User: The target is an Lrp/AsnC ligand binding domain-containing protein from Thiothrix sp.: MNCVFVQLRCKPGTTYAVADEIYERDIVSELYSTSGEFDLLLKIYIPHDEDIGKFLNERILDIPNIKRSLTTLTFKAF

The starting antibody Fv is: VH: EVQLVESGGGLVQPGGSLRLSCAASGFTLSDNNMSWVRQAPGKGLEWVSVIRKDGRTSYADSVKGRFTISRHNSKNTLYLQMNSLRAEDTAVYYCARGASRFDVWGQGTTVTVSS VL: DIVMTQSPSFLSASVGDRVTITCRASQGLELQQLAWYQQKPGKAPKLLIYATLLLQSGVPSRFSGSGSGTEFTLTISSLQPEDFATYYCQQRRLGSPTTFGQGTKLEIK

The predicted pose of the binder on its target:
């Protein structure tokens, strides 16, 4: 499994709705609200045999009310 | 206006098969996650299966390999194909909108598995 | 699977009473992961509260939820005749199948 972090900036007033949709899709292992430039932090495990970009585009980034996203790939846990 | 109507329940022998239908109106079924949730007589609620908007399906361990959830988008209808039925599958089966938050429910259809 | 245990299983109360129903989870839950449903005899369940605290549209303000970790409560501040039903808690923890409590039947005294 590849561990990937995604931060989402949501349209104002929509963070809860975006979070509820993420829950309904059952695609993240952890979900947090955050301060700063982003509203949500997602921790995602993606199978090694899947294209990470395609996975995210098809399962997360089409959620309504996402203004922008930042994906952080990981290589090794310490 | 938003409505779910189940059908296809009945009496069936152990080992038999049955197909449940759920007709949706007032919303587009394929734009939503859709689930089956069942309730055995005098018992609580048990989630059975989901088909998500993107087409991914999941099943409770108790029905995995025996039940198949599907949908027909142009008919706006959800299905549950139930094979190899057991006495413990006896329940009222509800169709529900959602994967883990169920905001619309049908009235249910009764499945009785008895020899 | 995460086991949800409700207490009491049965509760008798009078119109106007304040009623509290408890739900205990076998593993800790975040607030987003807990919901409450109401079911009247012969009817489908109805979503009351989600994310532990938030009322579903159309649910009267006498219903409220609270809790954290492994213990959650549903409170009805002033019981009305239409509130006599069975109540279920539900967990929606990420990465686990959703499960319900066994139910609490609330009857008129």
């Amino acid at each position: 499994m590849n561990c990937v972090f995604v931060q989402l900036r949501c349209k104002p007033g929509t963070t809860y709705a975006v979070a509820d949709e993420i829950y309904e899709r059952d695609i993240v292992s952890e979900l947090y609200s955050t301060s700063g430039e982003f509203d949500l932090l997602l921790k995602i495990y993606i199978p090694h045999d899947e294209d990470i970009g395609k996975f995210l585009n098809e399962r997360i980034l089409d959620i309504p009310n996402i203004k922008r996203s930042l994906t952080t790939l990981t290589f090794k846990a310490f | 206006e938003v409505q779910l109507v189940e059908s296809g329940g009945g009496l069936v022998q152990p080992g038999g098969s049955l197909r449940l239908s759920c007709a949706a109106s007032g919303f587009t079924l394929s734009d939503n996650n859709m689930s089956w949730v069942r309730q055995a007589p005098g018992k609580g609620l048990e989630w059975v299966s989901v088909i998500r908007k993107d087409g991914r399906t999941s099943y409770a361990d108790s029905v995995k390999g025996r039940f198949t959830i599907s949908r027909h988008n142009s008919k706006n209808t959800l299905y549950l194909q139930m094979n190899s039925l057991r006495a413990e599958d006896t329940a009222v089966y509800y169709c529900a909108r959602g994967a883990s938050r169920f905001d619309v429910w049908g009235q249910g259809t009764t499945v009785t598995v008895s020899s | 699977d995460i086991v949800m245990t409700q207490s009491p299983s049965f509760l008798s109360a009078s119109v106007g009473d304040r009623v509290t129903i408890t739900c205990r989870a076998s593993q800790g839950l975040e607030l987003q992961q807990l919901a409450w449903y109401q079911q009247k005899p012969g009817k489908a369940p109805k979503l009351l509260i989600y994310a532990t605290l938030l009322l579903q549209s159309g649910v009267p303000s006498r219903f409220s939820g609270s809790g954290s970790g492994t213990e959650f409560t549903l409170t009805i501040s002033s019981l009305q005749p239409e509130d006599f039903a069975t109540y279920y808690c539900q967990q929606r923890r990420l990465g686990s199948p959703t499960t319900f409590g066994q139910g609490t039947k609330l009857e008129i005294k």

Where does it sit?

Expert: Numbering each chain sequentially, it covers mainly target Tyr16 to Glu30, spanning a helix, loop and strand. Heavy-chain loops meet acidic target Asp20, Glu24 and Asp26, while light-chain loops surround target Tyr23. All structures and binding outcomes here are computed predictions, not measurements.

User: Would light-chain p.Gly95Lys raise or lower binding?

Expert: Raise it, the predictions say, making this candidate the current lead. In CDR-L3, glycine only grazes target Asp26. Lysine adds backbone hydrogen bonds there and packs against target Ser29, plausibly anchoring the loop.

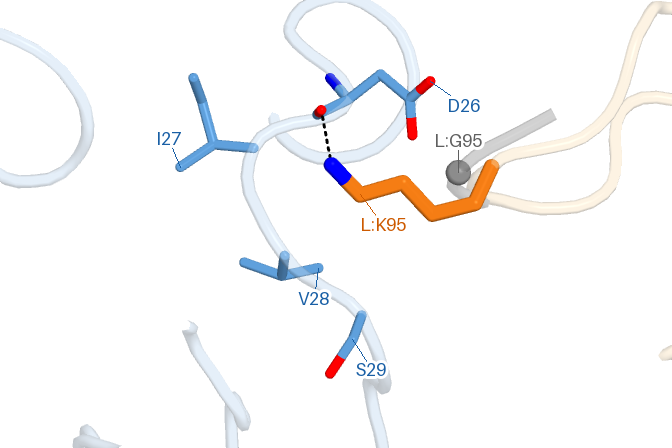
Light-chain p.Gly95Lys, old side chain gray and new orange, with target Asp26 to Ser29 in blue. In every panel, a dashed line is a polar contact in that particular model; the discussion ignores those that don't recur across predictions.

User: What affinity change is expected from heavy-chain p.Arg52Tyr + p.Ser100Thr + p.Arg101His?

Expert: A large predicted decrease. In the lead, the arginines form salt bridges with target Asp26 and Asp20, and serine hydrogen-bonds to target Glu24. The candidate cannot be placed reliably, so its contacts are unknown.

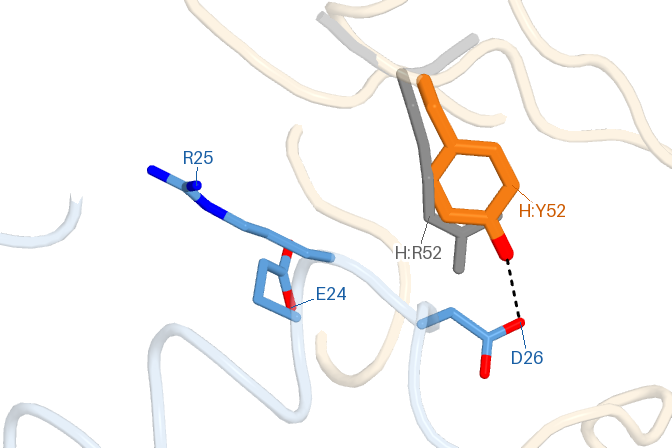
Heavy-chain p.Arg52Tyr with target Glu24, Arg25 and Asp26.

User: Would heavy-chain p.Asn33Leu + p.Asp54Pro with light-chain p.Arg92Glu help or hurt?

Expert: Hurt badly, as modelled, leaving no dependable pose. Light-chain Arg92 pairs with target Asp20 and Glu24, which glutamate might repel. Leucine also cannot reproduce asparagine's hydrogen bond to the target backbone.

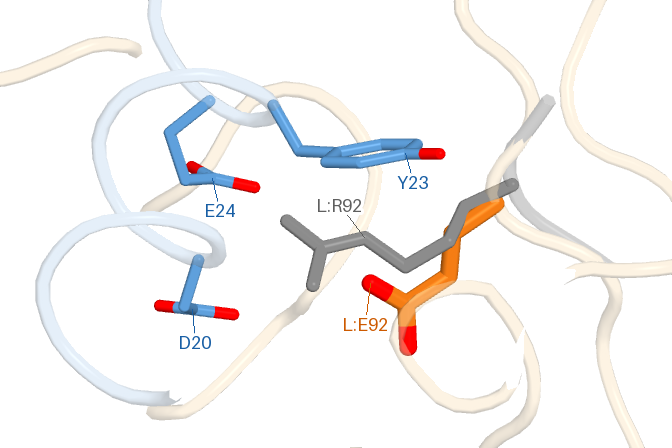
Light-chain p.Arg92Glu, overlaid on the earlier pose, with target Asp20, Tyr23 and Glu24.

User: Would heavy-chain p.Asn32His + p.Lys53Arg with light-chain p.Gln33Ile raise or lower binding?

Expert: Neither; predicted binding is similar, so the lead stays. Isoleucine loses glutamine's hydrogen bond to target Tyr23 but keeps the packing, suggesting that bond is dispensable.

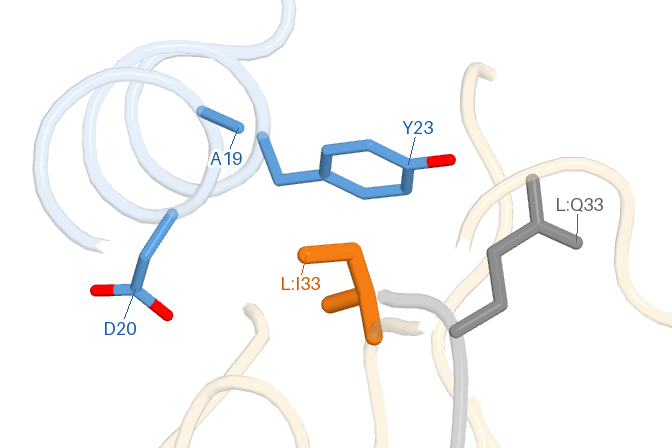
Light-chain p.Gln33Ile with target Ala19, Asp20 and Tyr23.

User: What is expected from heavy-chain p.Ser100Phe + p.Arg101Phe with light-chain p.Arg92Lys?

Expert: A large drop in computed affinity, with an uncertain pose. Phenylalanines cannot supply the side-chain bonds that CDR-H3 makes to target Asp20 and Glu24, which may contribute.

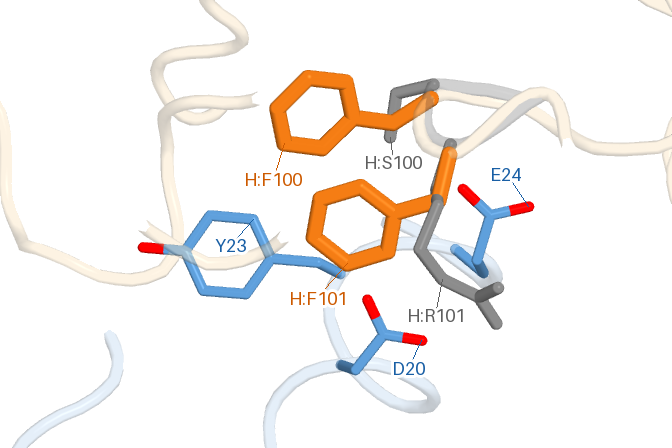
Heavy-chain p.Ser100Phe + p.Arg101Phe, overlaid on the earlier pose, with target Asp20 and Glu24.

User: Would heavy-chain p.Asp54Pro with light-chain p.Arg93Gln + p.Leu94Val help or hurt?

Expert: Hurt, by prediction. The shorter valine keeps target Tyr23 but trades Val28 and Glu30 for Ser29, perhaps covering the strand less well. The other replaced residues have only marginal contacts.

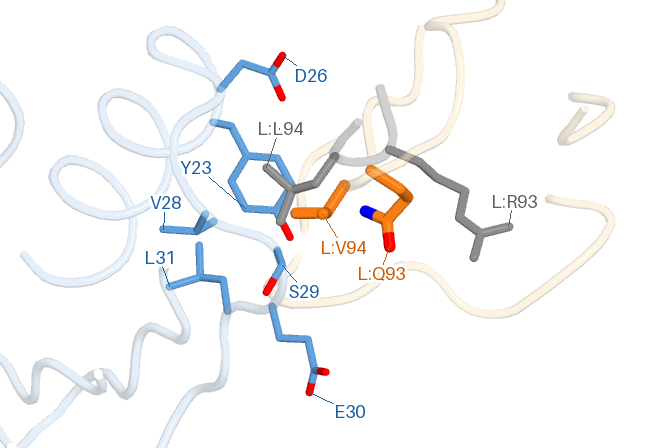
Light-chain p.Arg93Gln + p.Leu94Val with target Tyr23 and Val28 to Glu30.

User: Would heavy-chain p.Arg101Pro with light-chain p.Tyr50Ile + p.Ala51Val raise or lower binding?

Expert: Lower it, as modelled. Proline gives up the salt bridge to target Asp20, and neighbouring heavy-chain Ser100 loses a hydrogen bond to target Glu24. Valine's new packing against target Tyr16 apparently cannot compensate.

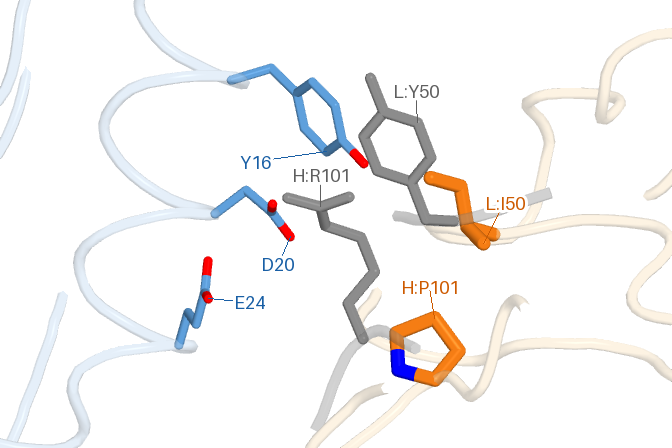
Heavy-chain p.Arg101Pro and light-chain p.Tyr50Ile with target Tyr16, Asp20 and Glu24.

User: What affinity change is expected from light-chain p.Gln32Trp?

Expert: A large predicted decrease. Tryptophan reaches target Leu31 and Tyr32 but loses glutamine's hydrogen bond to the target Tyr16 backbone. Heavy-chain contacts shift too, suggesting that bulk in CDR-L1 disturbs the overall fit.

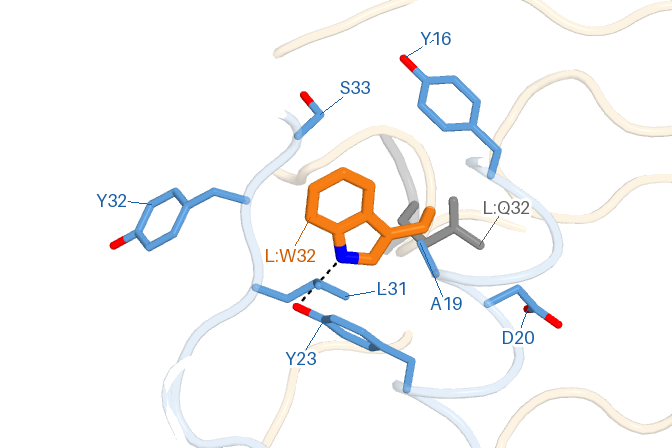
Light-chain p.Gln32Trp with target Tyr16, Tyr23, Leu31 and Tyr32.

User: Would heavy-chain p.Arg52Tyr + p.Lys53Arg with light-chain p.Gln33Gly help or hurt?

Expert: Help, by prediction, and all three enter the current lead. In CDR-H2, tyrosine replaces arginine's salt bridge and backbone bonds with packing against target Arg25 and Asp26, plus a hydrogen bond to the latter. That may outweigh glycine's reduced contact with target Tyr23, though no mutation is isolated.

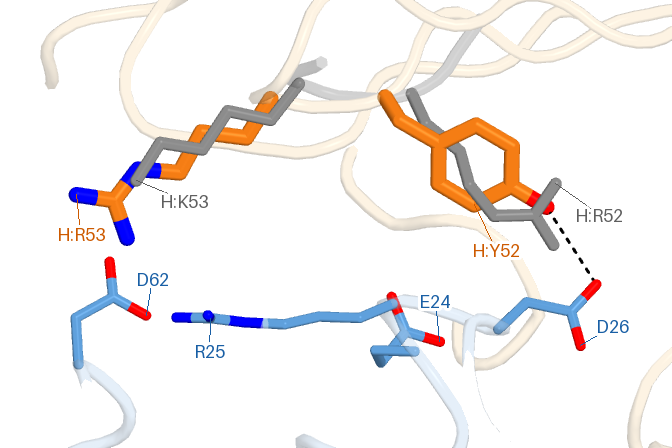
Heavy-chain p.Arg52Tyr + p.Lys53Arg with target Arg25, Asp26 and Asp62.

User: Would heavy-chain p.Tyr52Asn with light-chain p.Leu94Phe + p.Lys95Gly raise or lower binding?

Expert: Lower it sharply, as computed. Asparagine still bonds to target Asp26 but lacks the ring's packing, glycine releases the target loop, and light-chain Arg92 loses its salt bridges. Phenylalanine's broader packing seems insufficient.

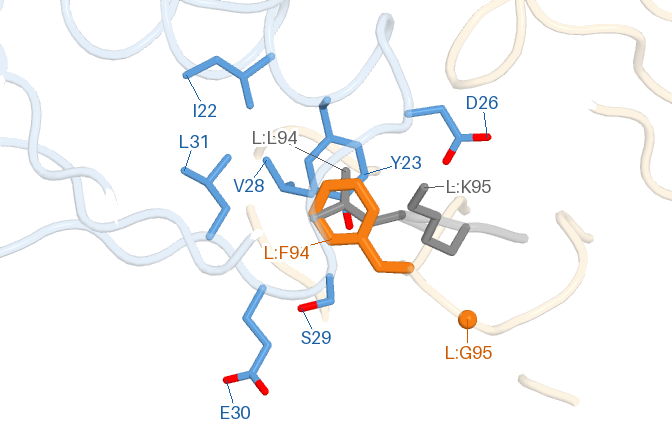
Light-chain p.Leu94Phe + p.Lys95Gly with target Tyr23, Asp26 and Val28 to Glu30.

User: What is expected from heavy-chain p.Arg53Ile + p.Asp54Glu with light-chain p.Tyr50Met?

Expert: No predicted affinity change to speak of, so the lead stays. Isoleucine removes a positive charge near target Arg25, and methionine, in the framework, rests against target Asp20, without evident net benefit.

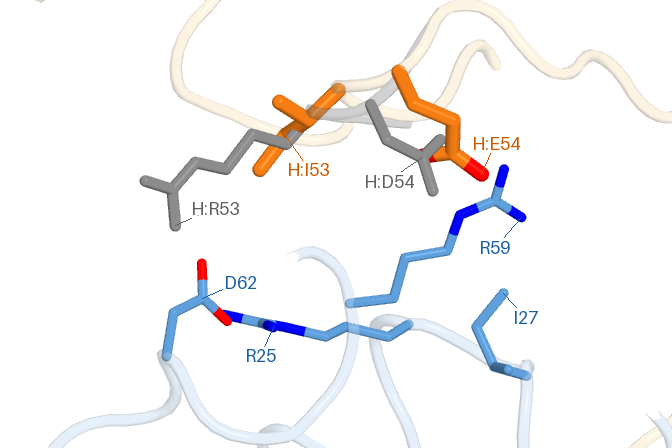
Heavy-chain p.Arg53Ile + p.Asp54Glu with target Arg25, Ile27, Arg59 and Asp62.

User: Would heavy-chain p.Tyr52Arg + p.Gly98Ile + p.Ser100Thr help or hurt?

Expert: Hurt greatly, by prediction, and no trustworthy pose emerges. The tyrosine ring is gone, and branched side chains may crowd target Glu24, which glycine skims and serine hydrogen-bonds.

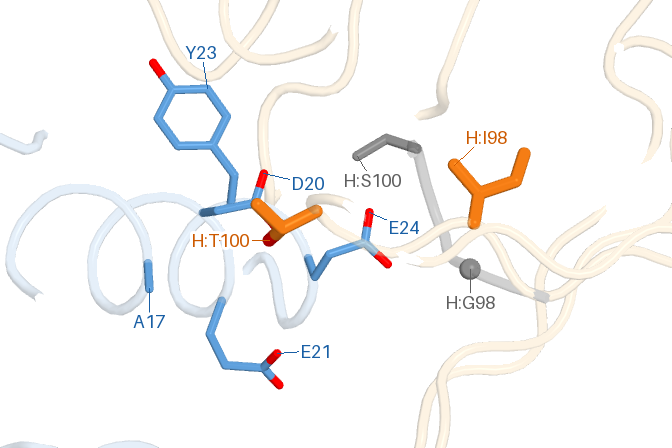
Heavy-chain p.Gly98Ile + p.Ser100Thr, overlaid on the earlier pose, with target Asp20 and Glu24.

User: Would heavy-chain p.Asn32His with light-chain p.Leu31Ile + p.Ser96Arg raise or lower binding?

Expert: Raise it, as modelled; this becomes the current lead. Isoleucine packs against target Tyr16, whereas leucine has no stable contact. The other two positions stay off the target, but heavy-chain Asn33 gains a hydrogen bond to target Glu24. Credit cannot be divided.

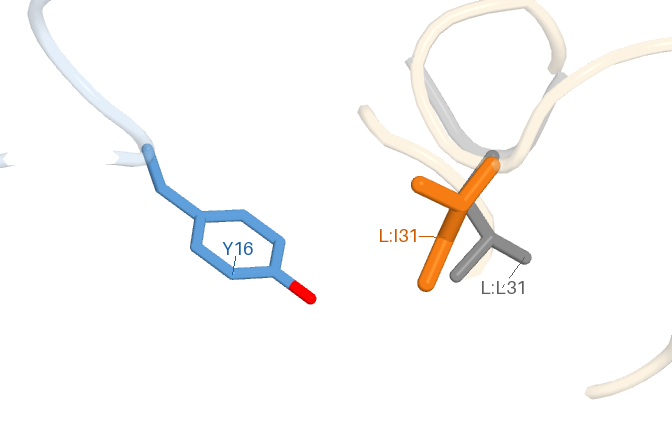
Light-chain p.Leu31Ile with target Tyr16.

User: What affinity change is expected from light-chain p.Ile31Leu + p.Gln32Glu + p.Leu94Ile?

Expert: A predicted decrease. Leucine leaves target Tyr16 for Tyr23 and Ser33, and glutamate loses glutamine's packing against target Ala19 and Tyr23. Its charge may suit this acidic surface poorly, although the new isoleucine covers more strand.

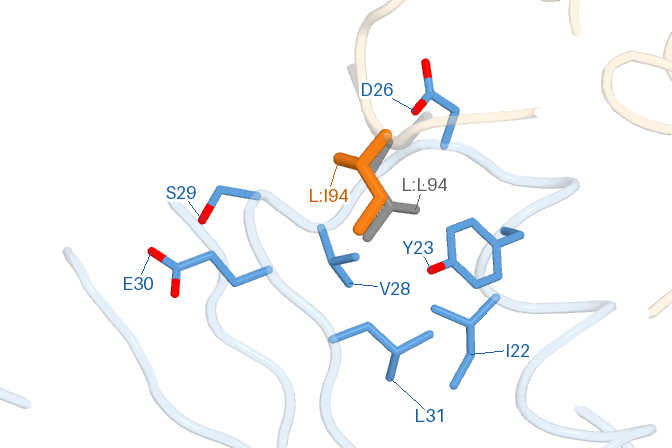
Light-chain p.Leu94Ile with target Tyr23 and Val28 to Glu30.

User: Would heavy-chain p.Tyr52Trp with light-chain p.Ile31Phe + p.Arg93Glu help or hurt?

Expert: Hurt badly, as computed. Tryptophan touches target Asp26 but loses tyrosine's hydrogen bond and its packing against target Arg25. Phenylalanine abandons target Tyr16, so larger rings seem to fit differently.

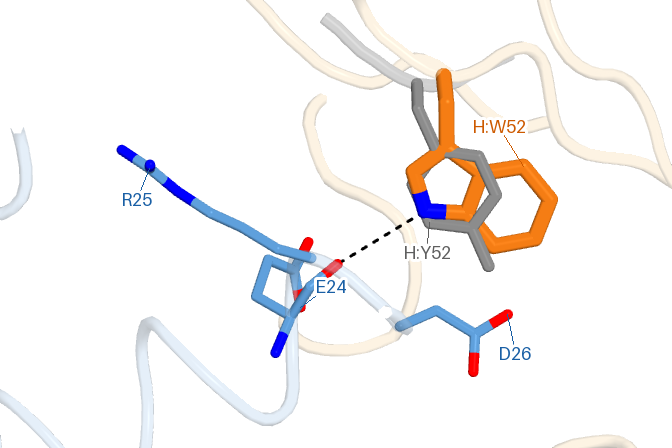
Heavy-chain p.Tyr52Trp with target Glu24, Arg25 and Asp26.

User: Would heavy-chain p.Tyr52Met + p.Asp54Asn with light-chain p.Arg93Leu raise or lower binding?

Expert: Lower it greatly, by prediction. Methionine, lacking a hydroxyl, keeps target Arg25 but loses Asp26. Neutral asparagine forfeits the salt bridge that heavy-chain Asp54 now makes with target Arg59. Either loss could matter.

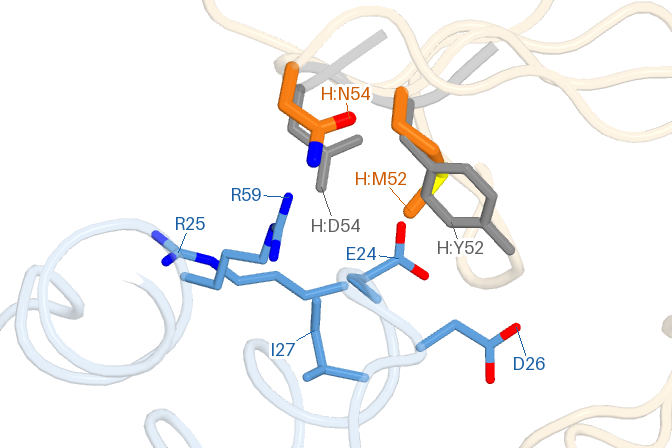
Heavy-chain p.Tyr52Met + p.Asp54Asn with target Arg25, Asp26 and Arg59.

User: What is expected from heavy-chain p.Tyr52Arg + p.Arg53Lys with light-chain p.Lys95Pro?

Expert: A large fall in modelled affinity. Heavy-chain Arg52 pairs with target Asp26, but tyrosine's packing and heavy-chain Arg53's salt bridge to target Asp62 disappear. Proline, which cannot donate hydrogen bonds, loses hold of the target loop.

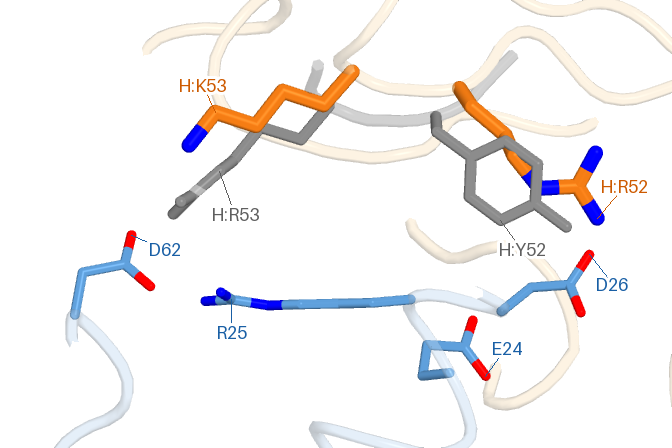
Heavy-chain p.Tyr52Arg + p.Arg53Lys with target Arg25, Asp26 and Asp62.

User: Would heavy-chain p.Arg56Tyr + p.Gly98Ala with light-chain p.Arg93Glu help or hurt?

Expert: Hurt severely, the predictions say. Tyrosine loses arginine's hydrogen bonds to the backbone of target Arg25 and Asp26, and its packing against target Ile27. Alanine's added contact with target Glu24 apparently falls short.

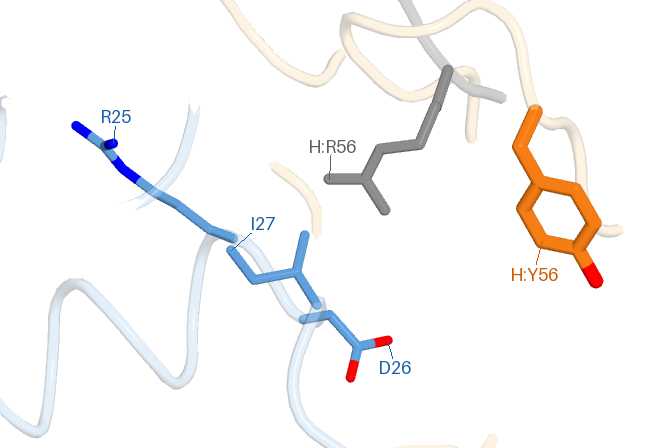
Heavy-chain p.Arg56Tyr with target Arg25, Asp26 and Ile27.

User: Which candidate is best overall?

Expert: The current lead, predicted to bind far better than the start: VH: EVQLVESGGGLVQPGGSLRLSCAASGFTLSDHNMSWVRQAPGKGLEWVSVIYRDGRTSYADSVKGRFTISRHNSKNTLYLQMNSLRAEDTAVYYCARGASRFDVWGQGTTVTVSS VL: DIVMTQSPSFLSASVGDRVTITCRASQGLEIQGLAWYQQKPGKAPKLLIYATLLLQSGVPSRFSGSGSGTEFTLTISSLQPEDFATYYCQQRRLKRPTTFGQGTKLEIK

It carries heavy-chain p.Asn32His + p.Arg52Tyr + p.Lys53Arg and light-chain p.Leu31Ile + p.Gln33Gly + p.Gly95Lys + p.Ser96Arg, and its interface is confidently modelled.

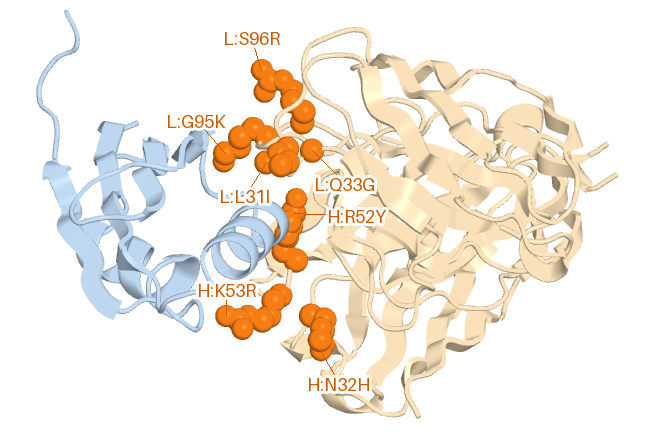
The final complex, target pale blue and binder pale orange, with changed side chains as orange spheres.

User: What does this target want from a binder?

Expert: The predictions favor positive charges and hydrogen-bond donors around target Asp20 and Glu24, supplied by heavy-chain Asn33, Ser100 and Arg101 and light-chain Arg92. Around target Asp26, they favor heavy-chain Tyr52's ring and hydroxyl, with long, basic heavy-chain Arg56 and light-chain Lys95 holding the target backbone. Aliphatic light-chain Ile31 and Leu94 cover target Tyr16 and Tyr23.

They disfavor tryptophan at light-chain position 32, and combinations that put bulk or proline into CDR-H3, add glutamate to the light-chain loops, or replace heavy-chain Tyr52. Only light-chain p.Gly95Lys and p.Gln32Trp appear alone, so the other preferences are inferred from grouped mutations.